Designing a minibinder for a HypC/HybG/HupF family chaperone

The target is a HypC/HybG/HupF family hydrogenase formation chaperone from the TACK group.

Target sequence: MCWGVPGKVVKVEGYSAIVDFGGGSKREVLLVVDDVKEGDFVVVHAGAAIEKIGRDELEELMGYYVEMADDPETKERIKEVMKEWLER

Starting minibinder: HPMTREERIAWWQRQLAAFLAQLPDVLKRIVAKLGPMGDPDLLARAVAEAYREHNALAAGMQRYIDSLQ

Co-folded model of the target and the binder:
Amino acid sequence: MCWGVPGKVVKVEGYSAIVDFGGGSKREVLLVVDDVKEGDFVVVHAGAAIEKIGRDELEELMGYYVEMADDPETKERIKEVMKEWLER
Amino acid sequence: HPMTREERIAWWQRQLAAFLAQLPDVLKRIVAKLGPMGDPDLLARAVAEAYREHNALAAGMQRYIDSLQ
């Protein structure tokens, strides 16, 4: 699994996609990985979606960001996004 | 097996090293994607943004490592 910022694909627009990084933070990223669809989870590094990831990888990577967060409120916000994204 | 402080620092240092080593391949993939489009200004902007974002995350990881010491 590659290092980067996890996100959820909202919309695919040709060679780019709009990605939600949690808390309403959405950005356009370049797609350098094939077969990306709305609802997929991706790892974003250097402005590009470099890997599609599944639930296990998403949970692992978001857990690292929880650990790195400075304050309890930020940790809880990340955990809330994680729970929302992993619900079925 | 709980990690000691020293083991945790070393583990995160290895993660930072892996992240730093990742950039050349990511840049190669960006160039492969955008190069054929024949738009050098688009490519230059993508590369500049790539360095900027990479350096920001690397700094964040280093800051966290420093906080463990």
């Amino acid at each position: 699994m590659c290092w980067g910022v996890p996100g959820k694909v909202v919309k695919v627009e040709g060679y780019s996609a709009i990605v939600d990084f949690g808390g309403g933070s959405k950005r356009e990223v370049l797609l350098v990985v094939d077969d990306v669809k709305e609802g997929d989870f991706v790892v974003v590094h250097a402005g590009a979606a470099i890997e599609k990831i599944g639930r296990d990888e998403l949970e692992e990577l978001m857990g690292y960001y929880v650990e790195m967060a400075d304050d309890p409120e930020t940790k809880e916000r990340i955990k809330e996004v994680m729970k929302e994204w992993l619900e079925r | 097996h709980p990690m000691t402080r020293e083991e945790r620092i070393a583990w995160w240092q290895r993660q930072l090293a892996a992240f730093l080593a990742q950039l050349p391949d990511v840049l190669k993939r960006i160039v492969a994607k955008l190069g054929p489009m024949g738009d050098p200004d688009l490519l230059a902007r993508a590369v500049a943004e790539a360095y900027r974002e990479h350096n920001a995350l690397a700094a964040g990881m280093q800051r966290y490592i420093d906080s463990l010491q």

Every structure here, and every gain, loss or lack of change in binding, is estimated by computation rather than measured.

The first candidate makes two swaps in binder helix 1, Arg8Asn and Gln22Asp. Arg8 forms a salt bridge with target Glu67, while Gln22 touches target Cys2 and hydrogen-bonds to His45 and the Trp3 backbone. The candidate is expected to be a weaker binder, so the starting design remains the incumbent, the best so far. Asn8 only grazes Glu67, and Asp22 only grazes His45. Both side chains are probably too short to reach the old partners.

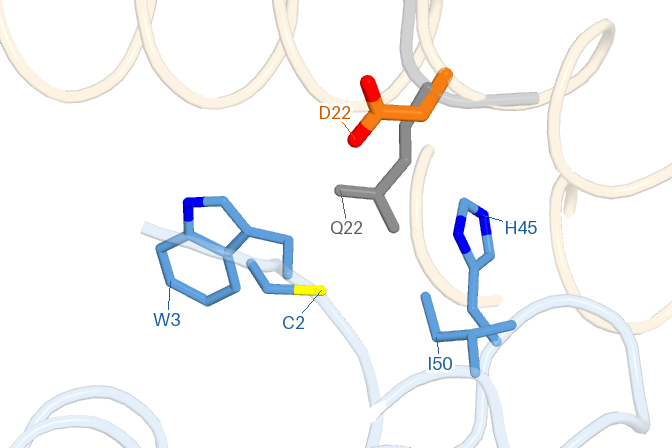
Gln22Asp, with the old side chain in gray, the new one in orange, and target Cys2, Trp3, His45 and Ile50 in blue. The close-ups each come from a single predicted structure, whose polar contacts are dashed; the text goes by what most predictions agree on, which may be fewer bonds.

In helix 2, Ala50His and Leu57Met replace residues that rest against target Ala46 and Tyr65, respectively. The pair is predicted to diminish binding greatly and is discarded. The binder cannot be placed reliably, so its new contacts are unknown. Histidine may be too large for the alanine's space.

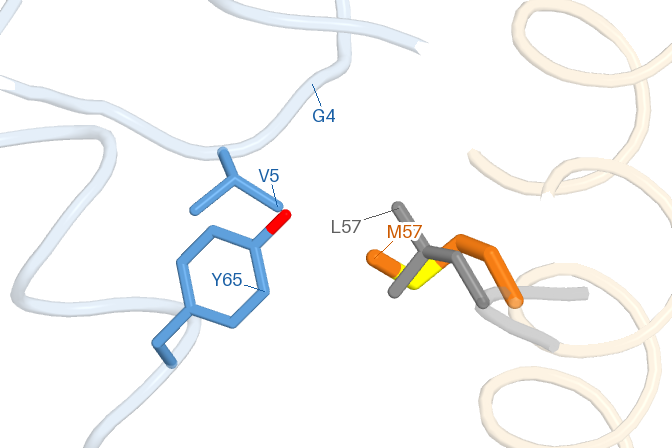
Leu57Met near target Gly4, Val5 and Tyr65.

Next come Arg29Gln in helix 1 and Met61Phe in helix 2. Arg29 lies against target Val32 and Ile50 and hydrogen-bonds to their backbones, and Met61 touches target Trp3. Predicted binding is about the same, and the incumbent stays. Gln29 retains only the packing against Val32, while Phe61 still meets Trp3. Either the arginine's hydrogen bonds are dispensable or the new ring offsets their loss.

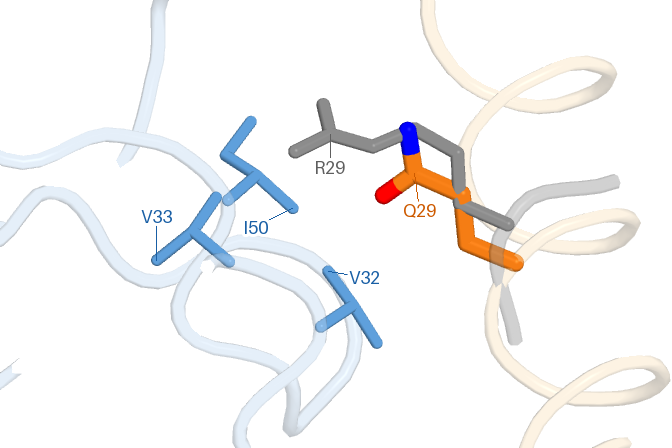
Arg29Gln beside target Val32, Val33 and Ile50.

Arg8Lys and Glu53Asp both preserve charge. Arg8 pairs with target Glu67; Glu53, in helix 2, pairs with target Arg27, touches Ala46 and hydrogen-bonds to the Gly47 backbone. Binding is expected to be essentially unchanged, and the candidate is set aside. Lys8 keeps its salt bridge, whereas Asp53 loses Arg27 but holds Ala46 and Gly47, which may be enough.

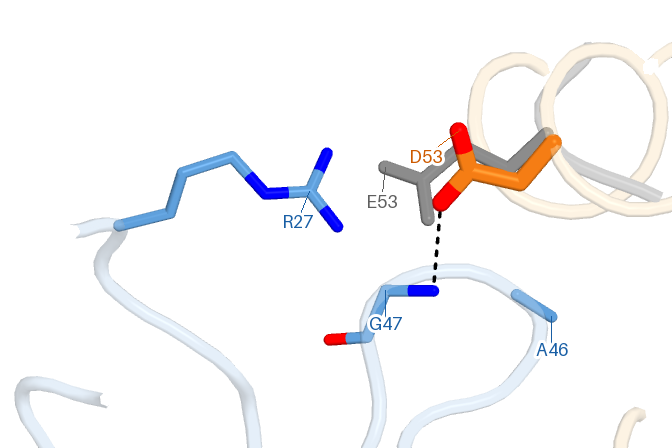
Glu53Asp with target Arg27, Ala46 and Gly47.

Phe19Asn and Met37Trp alter helix 1, where Phe19 packs against target Trp3 and His45 and Met37 against target Tyr15. This candidate is expected to be a much weaker binder. Trp37 still reaches Tyr15, but Asn19 hardly meets either of its ring partners, and binder Gln22 loses target Cys2. Replacing a broad aromatic surface with a small polar group is the likelier cause.

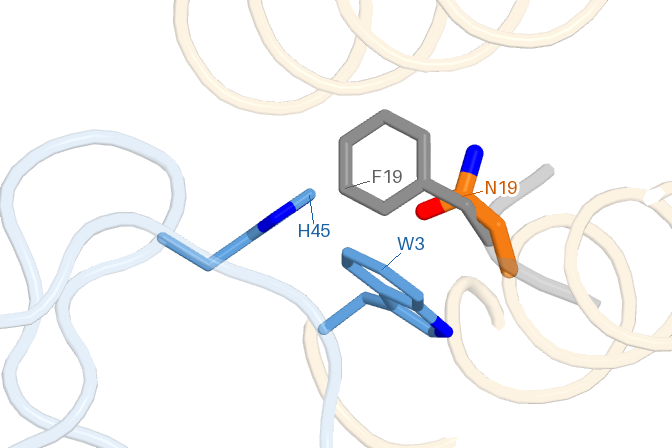
Phe19Asn facing target Trp3 and His45.

Leu57Ile and Tyr64Gly both fall in helix 2. Leu57 touches target Tyr65, and the binder's Tyr64 lies against target Glu67 and Met68, with a hydrogen bond to Glu67. The swaps are predicted to diminish binding sharply. No dependable model of the complex emerges. Glycine removes the whole side chain, and both glycine and the beta-branched isoleucine could make the helix less stable.

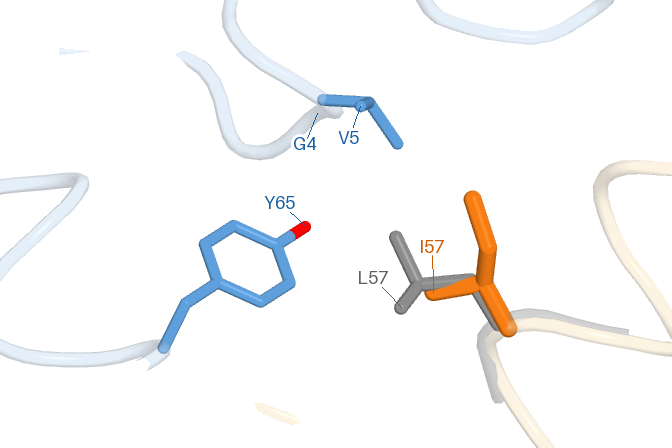
Leu57Ile near target Gly4, Val5 and Tyr65.

Arg29Glu reverses the charge beside target Val32 and Ile50, and Tyr64Arg replaces the binder ring that meets target Glu67 and Met68. A far weaker binder is expected. Its position on the target is uncertain, but glutamate cannot donate hydrogen bonds to backbone carbonyls as arginine can, and it may be repelled by this acidic target.

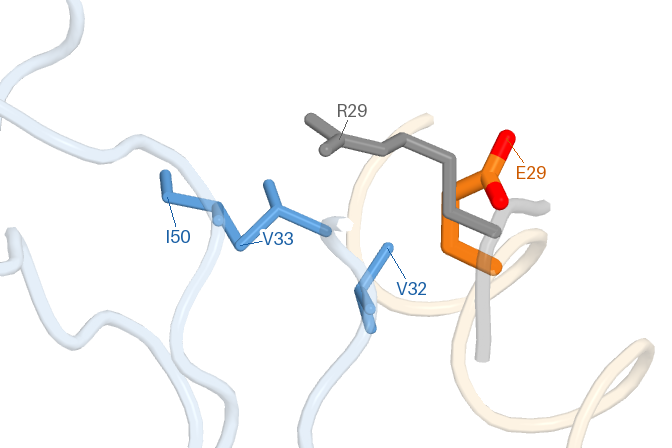
Arg29Glu beside target Val32, Val33 and Ile50.

Another candidate combines Arg29His, at the contact with target Val32 and Ile50, with Ala50Phe, at the contact with target Ala46. Together they are predicted to diminish binding severely. Again there is no trustworthy pose to inspect. Histidine lacks arginine's reach, and phenylalanine may prevent helix 2 from sitting close to the target.

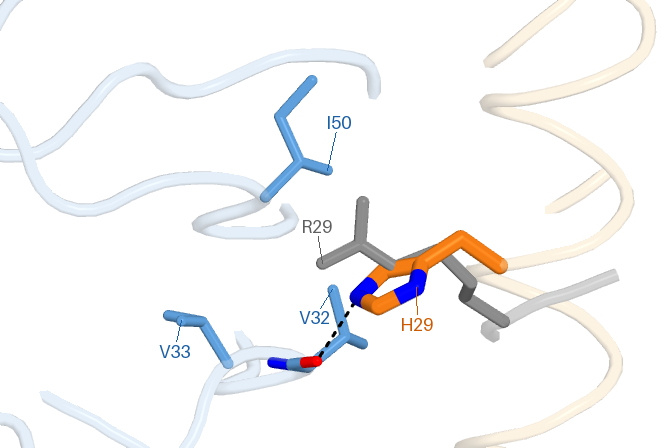
Arg29His with target Val32, Val33 and Ile50.

Trp12Arg is tried with Ala50Leu. In helix 1, Trp12 nestles among target Trp3, Tyr64, Glu67 and Met68 and hydrogen-bonds to Glu67, while Ala50 meets target Ala46. The result is expected to be a much weaker binder. The new contacts cannot be established, though arginine seems a poor filler for a largely nonpolar site. Each larger residue at position 50 has accompanied a large loss, but always alongside another swap.

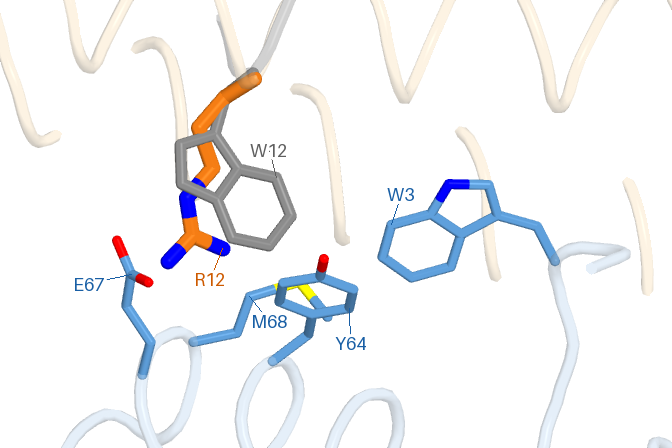
Trp12Arg, laid onto the incumbent's pose, among target Trp3, Tyr64, Glu67 and Met68.

Lys33Glu and His54Leu change one residue in each helix. Lys33 runs along target Tyr15, Leu30 and Val32 and hydrogen-bonds to the Leu31 backbone; His54 packs against and hydrogen-bonds to target His45. Predicted binding falls steeply. Glu33 retains only Val32, Leu54 touches His45 without a hydrogen bond, and binder Phe19 and Gln22 lose some packing. The missing hydrogen bonds may let the binder shift.

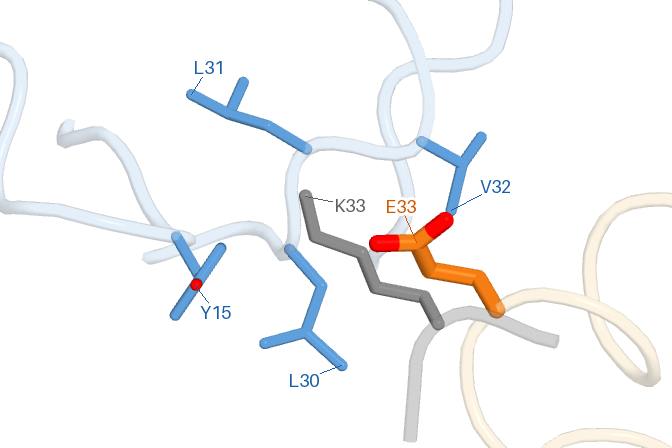
Lys33Glu near target Tyr15, Leu30, Leu31 and Val32.

Arg29Tyr and Tyr64Leu revisit the binder arginine on target Val32 and Ile50 and the binder tyrosine on target Glu67 and Met68. This pairing is expected to give a far weaker binder. The model settles on no clear placement. Leucine cannot supply the tyrosine's hydrogen bond, and a rigid ring may fit poorly at position 29.

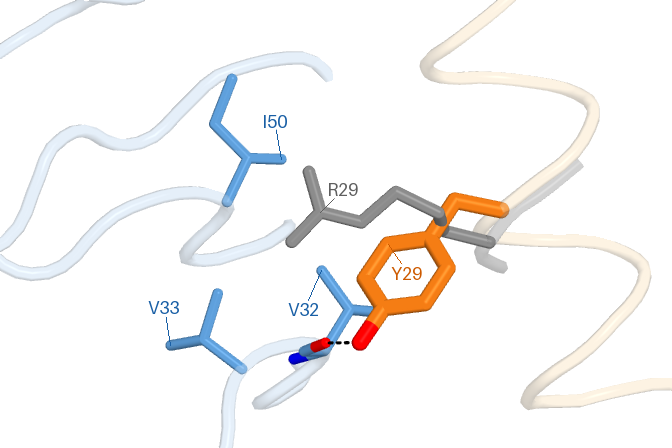
Arg29Tyr beside target Val32, Val33 and Ile50.

Arg52Glu and Gly60Gln replace helix 2 residues that have no consistent contact with the target. The swaps are predicted to boost binding, and this candidate becomes the incumbent. Glu52 still has no steady partner and Gln60 merely brushes target Met68, so contacts do not explain the gain. One possibility is that replacing a flexible glycine steadies the helix.

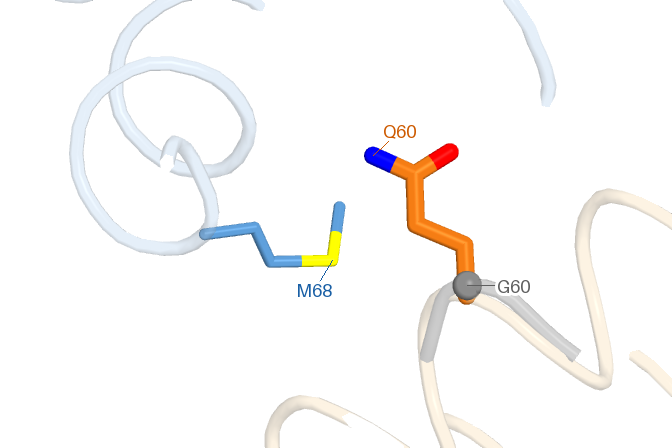
Gly60Gln near target Met68.

On this new background come Arg29Thr, at the contact with target Val32 and Ile50, and Tyr64Trp, at the contact with target Glu67 and Met68. The candidate is expected to be a much weaker binder than the incumbent. Thr29 touches only Val32, and Trp64 keeps the packing but not the hydrogen bond. Losing polar anchors on both helices may be the cause, since the Gln29 candidate gave up the bonds at position 29 without evident cost.

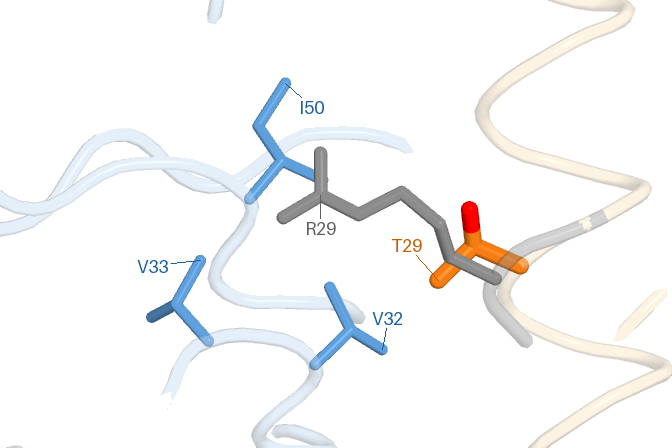
Arg29Thr with target Val32, Val33 and Ile50.

Phe19Val and Gln22Arg change neighbors on helix 1 that both touch target Trp3 and His45, with Gln22 also reaching Cys2. They are predicted to diminish binding. Both new residues still meet Trp3, and Arg22 keeps the backbone hydrogen bond and adds target Ile50, but neither holds His45. This suggests that covering both target rings matters.

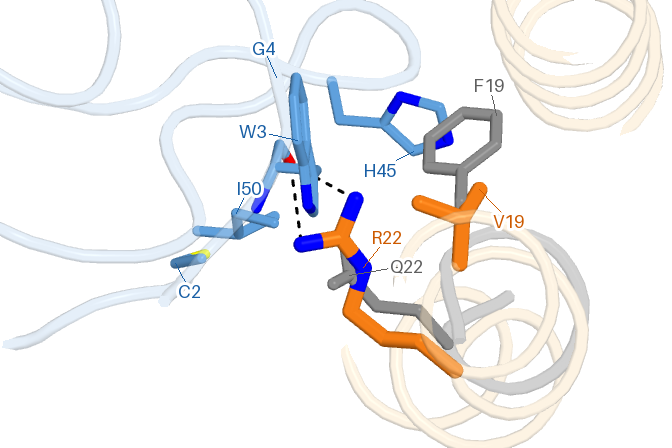
Gln22Arg and Phe19Val among target Cys2, Trp3, Gly4, His45 and Ile50.

Lys33Arg is paired with Tyr64Lys. In the incumbent, Lys33 touches target Leu30 and bonds to the Leu31 backbone, while binder Tyr64 engages target Glu67 and Met68. A weaker binder is expected. Yet Arg33 adds target Tyr15 and Val32, and Lys64 keeps both partners, now bonding to the Glu67 backbone. The contacts offer no clear explanation, although a flexible lysine may be a poor substitute for a ring.

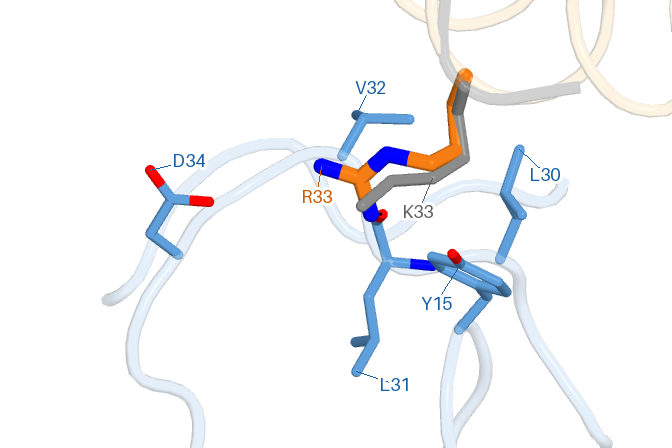
Lys33Arg near target Tyr15, Leu30, Leu31, Val32 and Asp34.

Leu23Phe and Val26Ile enlarge two nonpolar residues in helix 1. Leu23 only skims target His45 and Ala46, and Val26 sits against target His45 and Ile50. Little change in binding is predicted, so neither swap is kept. Phe23 now packs against Ala46 and Ile26 keeps both partners, but binder Gln22 loses its packing with His45, perhaps cancelling any gain.

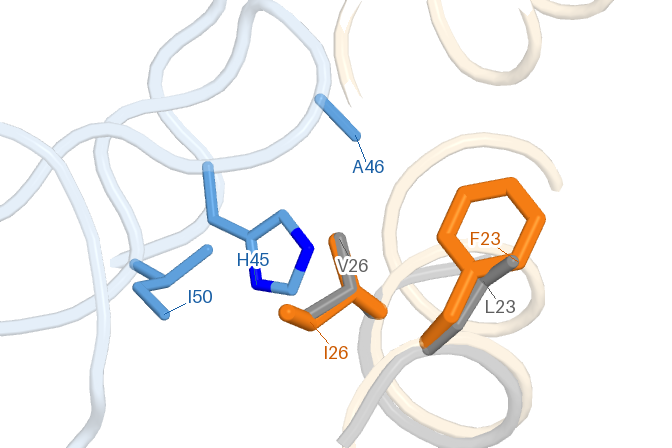
Val26Ile and Leu23Phe beside target His45, Ala46 and Ile50.

Glu49Ile and Glu53Asp lie a turn apart in helix 2. Glu49, paired with target Arg27 in the starting design, has no steady partner in the incumbent; Glu53 engages target Arg27, Ala46 and Gly47. This candidate is expected to be a stronger binder and becomes the incumbent. Ile49 only grazes Gly47, while Asp53 keeps all the old contacts and adds a hydrogen bond to the Ala46 backbone. Glu53Asp brought no gain alongside Arg8Lys, so any benefit probably depends on its neighbors; removing the nearby acid may help it pair with Arg27.

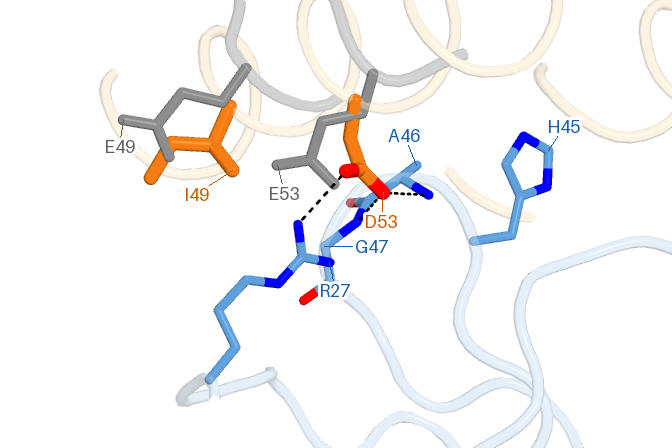
Glu53Asp and Glu49Ile with target Arg27, His45, Ala46 and Gly47.

The best design overall carries Glu49Ile, Arg52Glu, Glu53Asp and Gly60Gln, all in helix 2, and is expected to be a much stronger binder than the starting design.

Final sequence: HPMTREERIAWWQRQLAAFLAQLPDVLKRIVAKLGPMGDPDLLARAVAIAYEDHNALAAQMQRYIDSLQ

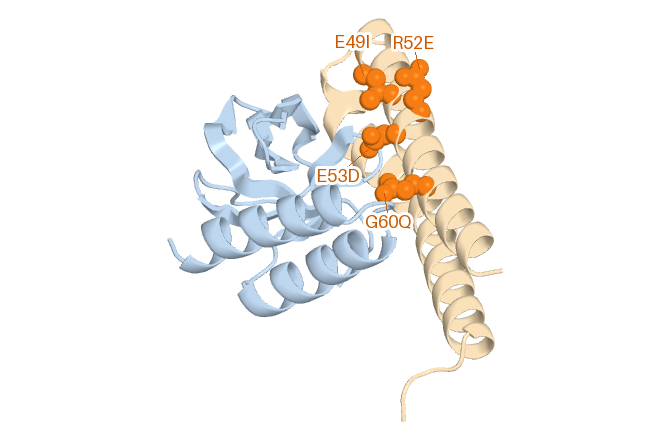
The final complex, with the target in pale blue, the binder in pale orange and the changed side chains as orange spheres.

Against this target, the predictions favor a binder that surrounds target Trp3 and His45: aromatic rings at binder positions 12 and 19, hydrogen-bonding side chains in Gln15, Gln22 and His54, and nonpolar support at 26 and 61. Around that center they favor a positive charge at 8 and tyrosine at 64 for target Glu67, long hydrogen-bond donors at 29 and 33, and nonpolar residues at 30, 34 and 37 for the patch around target Tyr15 and Leu30. In helix 2, the preferred combination has a small Ala50 against target Ala46 and Asp53 linking target Arg27 to the Ala46 and Gly47 backbone, together with binder Ile49, Glu52 and Gln60.

The predictions argue against bulk at binder position 50, acids at 22, 29 or 33, loss of the rings at 12 or 19, and replacement of the tyrosine at 64. Because the swaps all come in pairs, each of these single-position preferences remains an inference.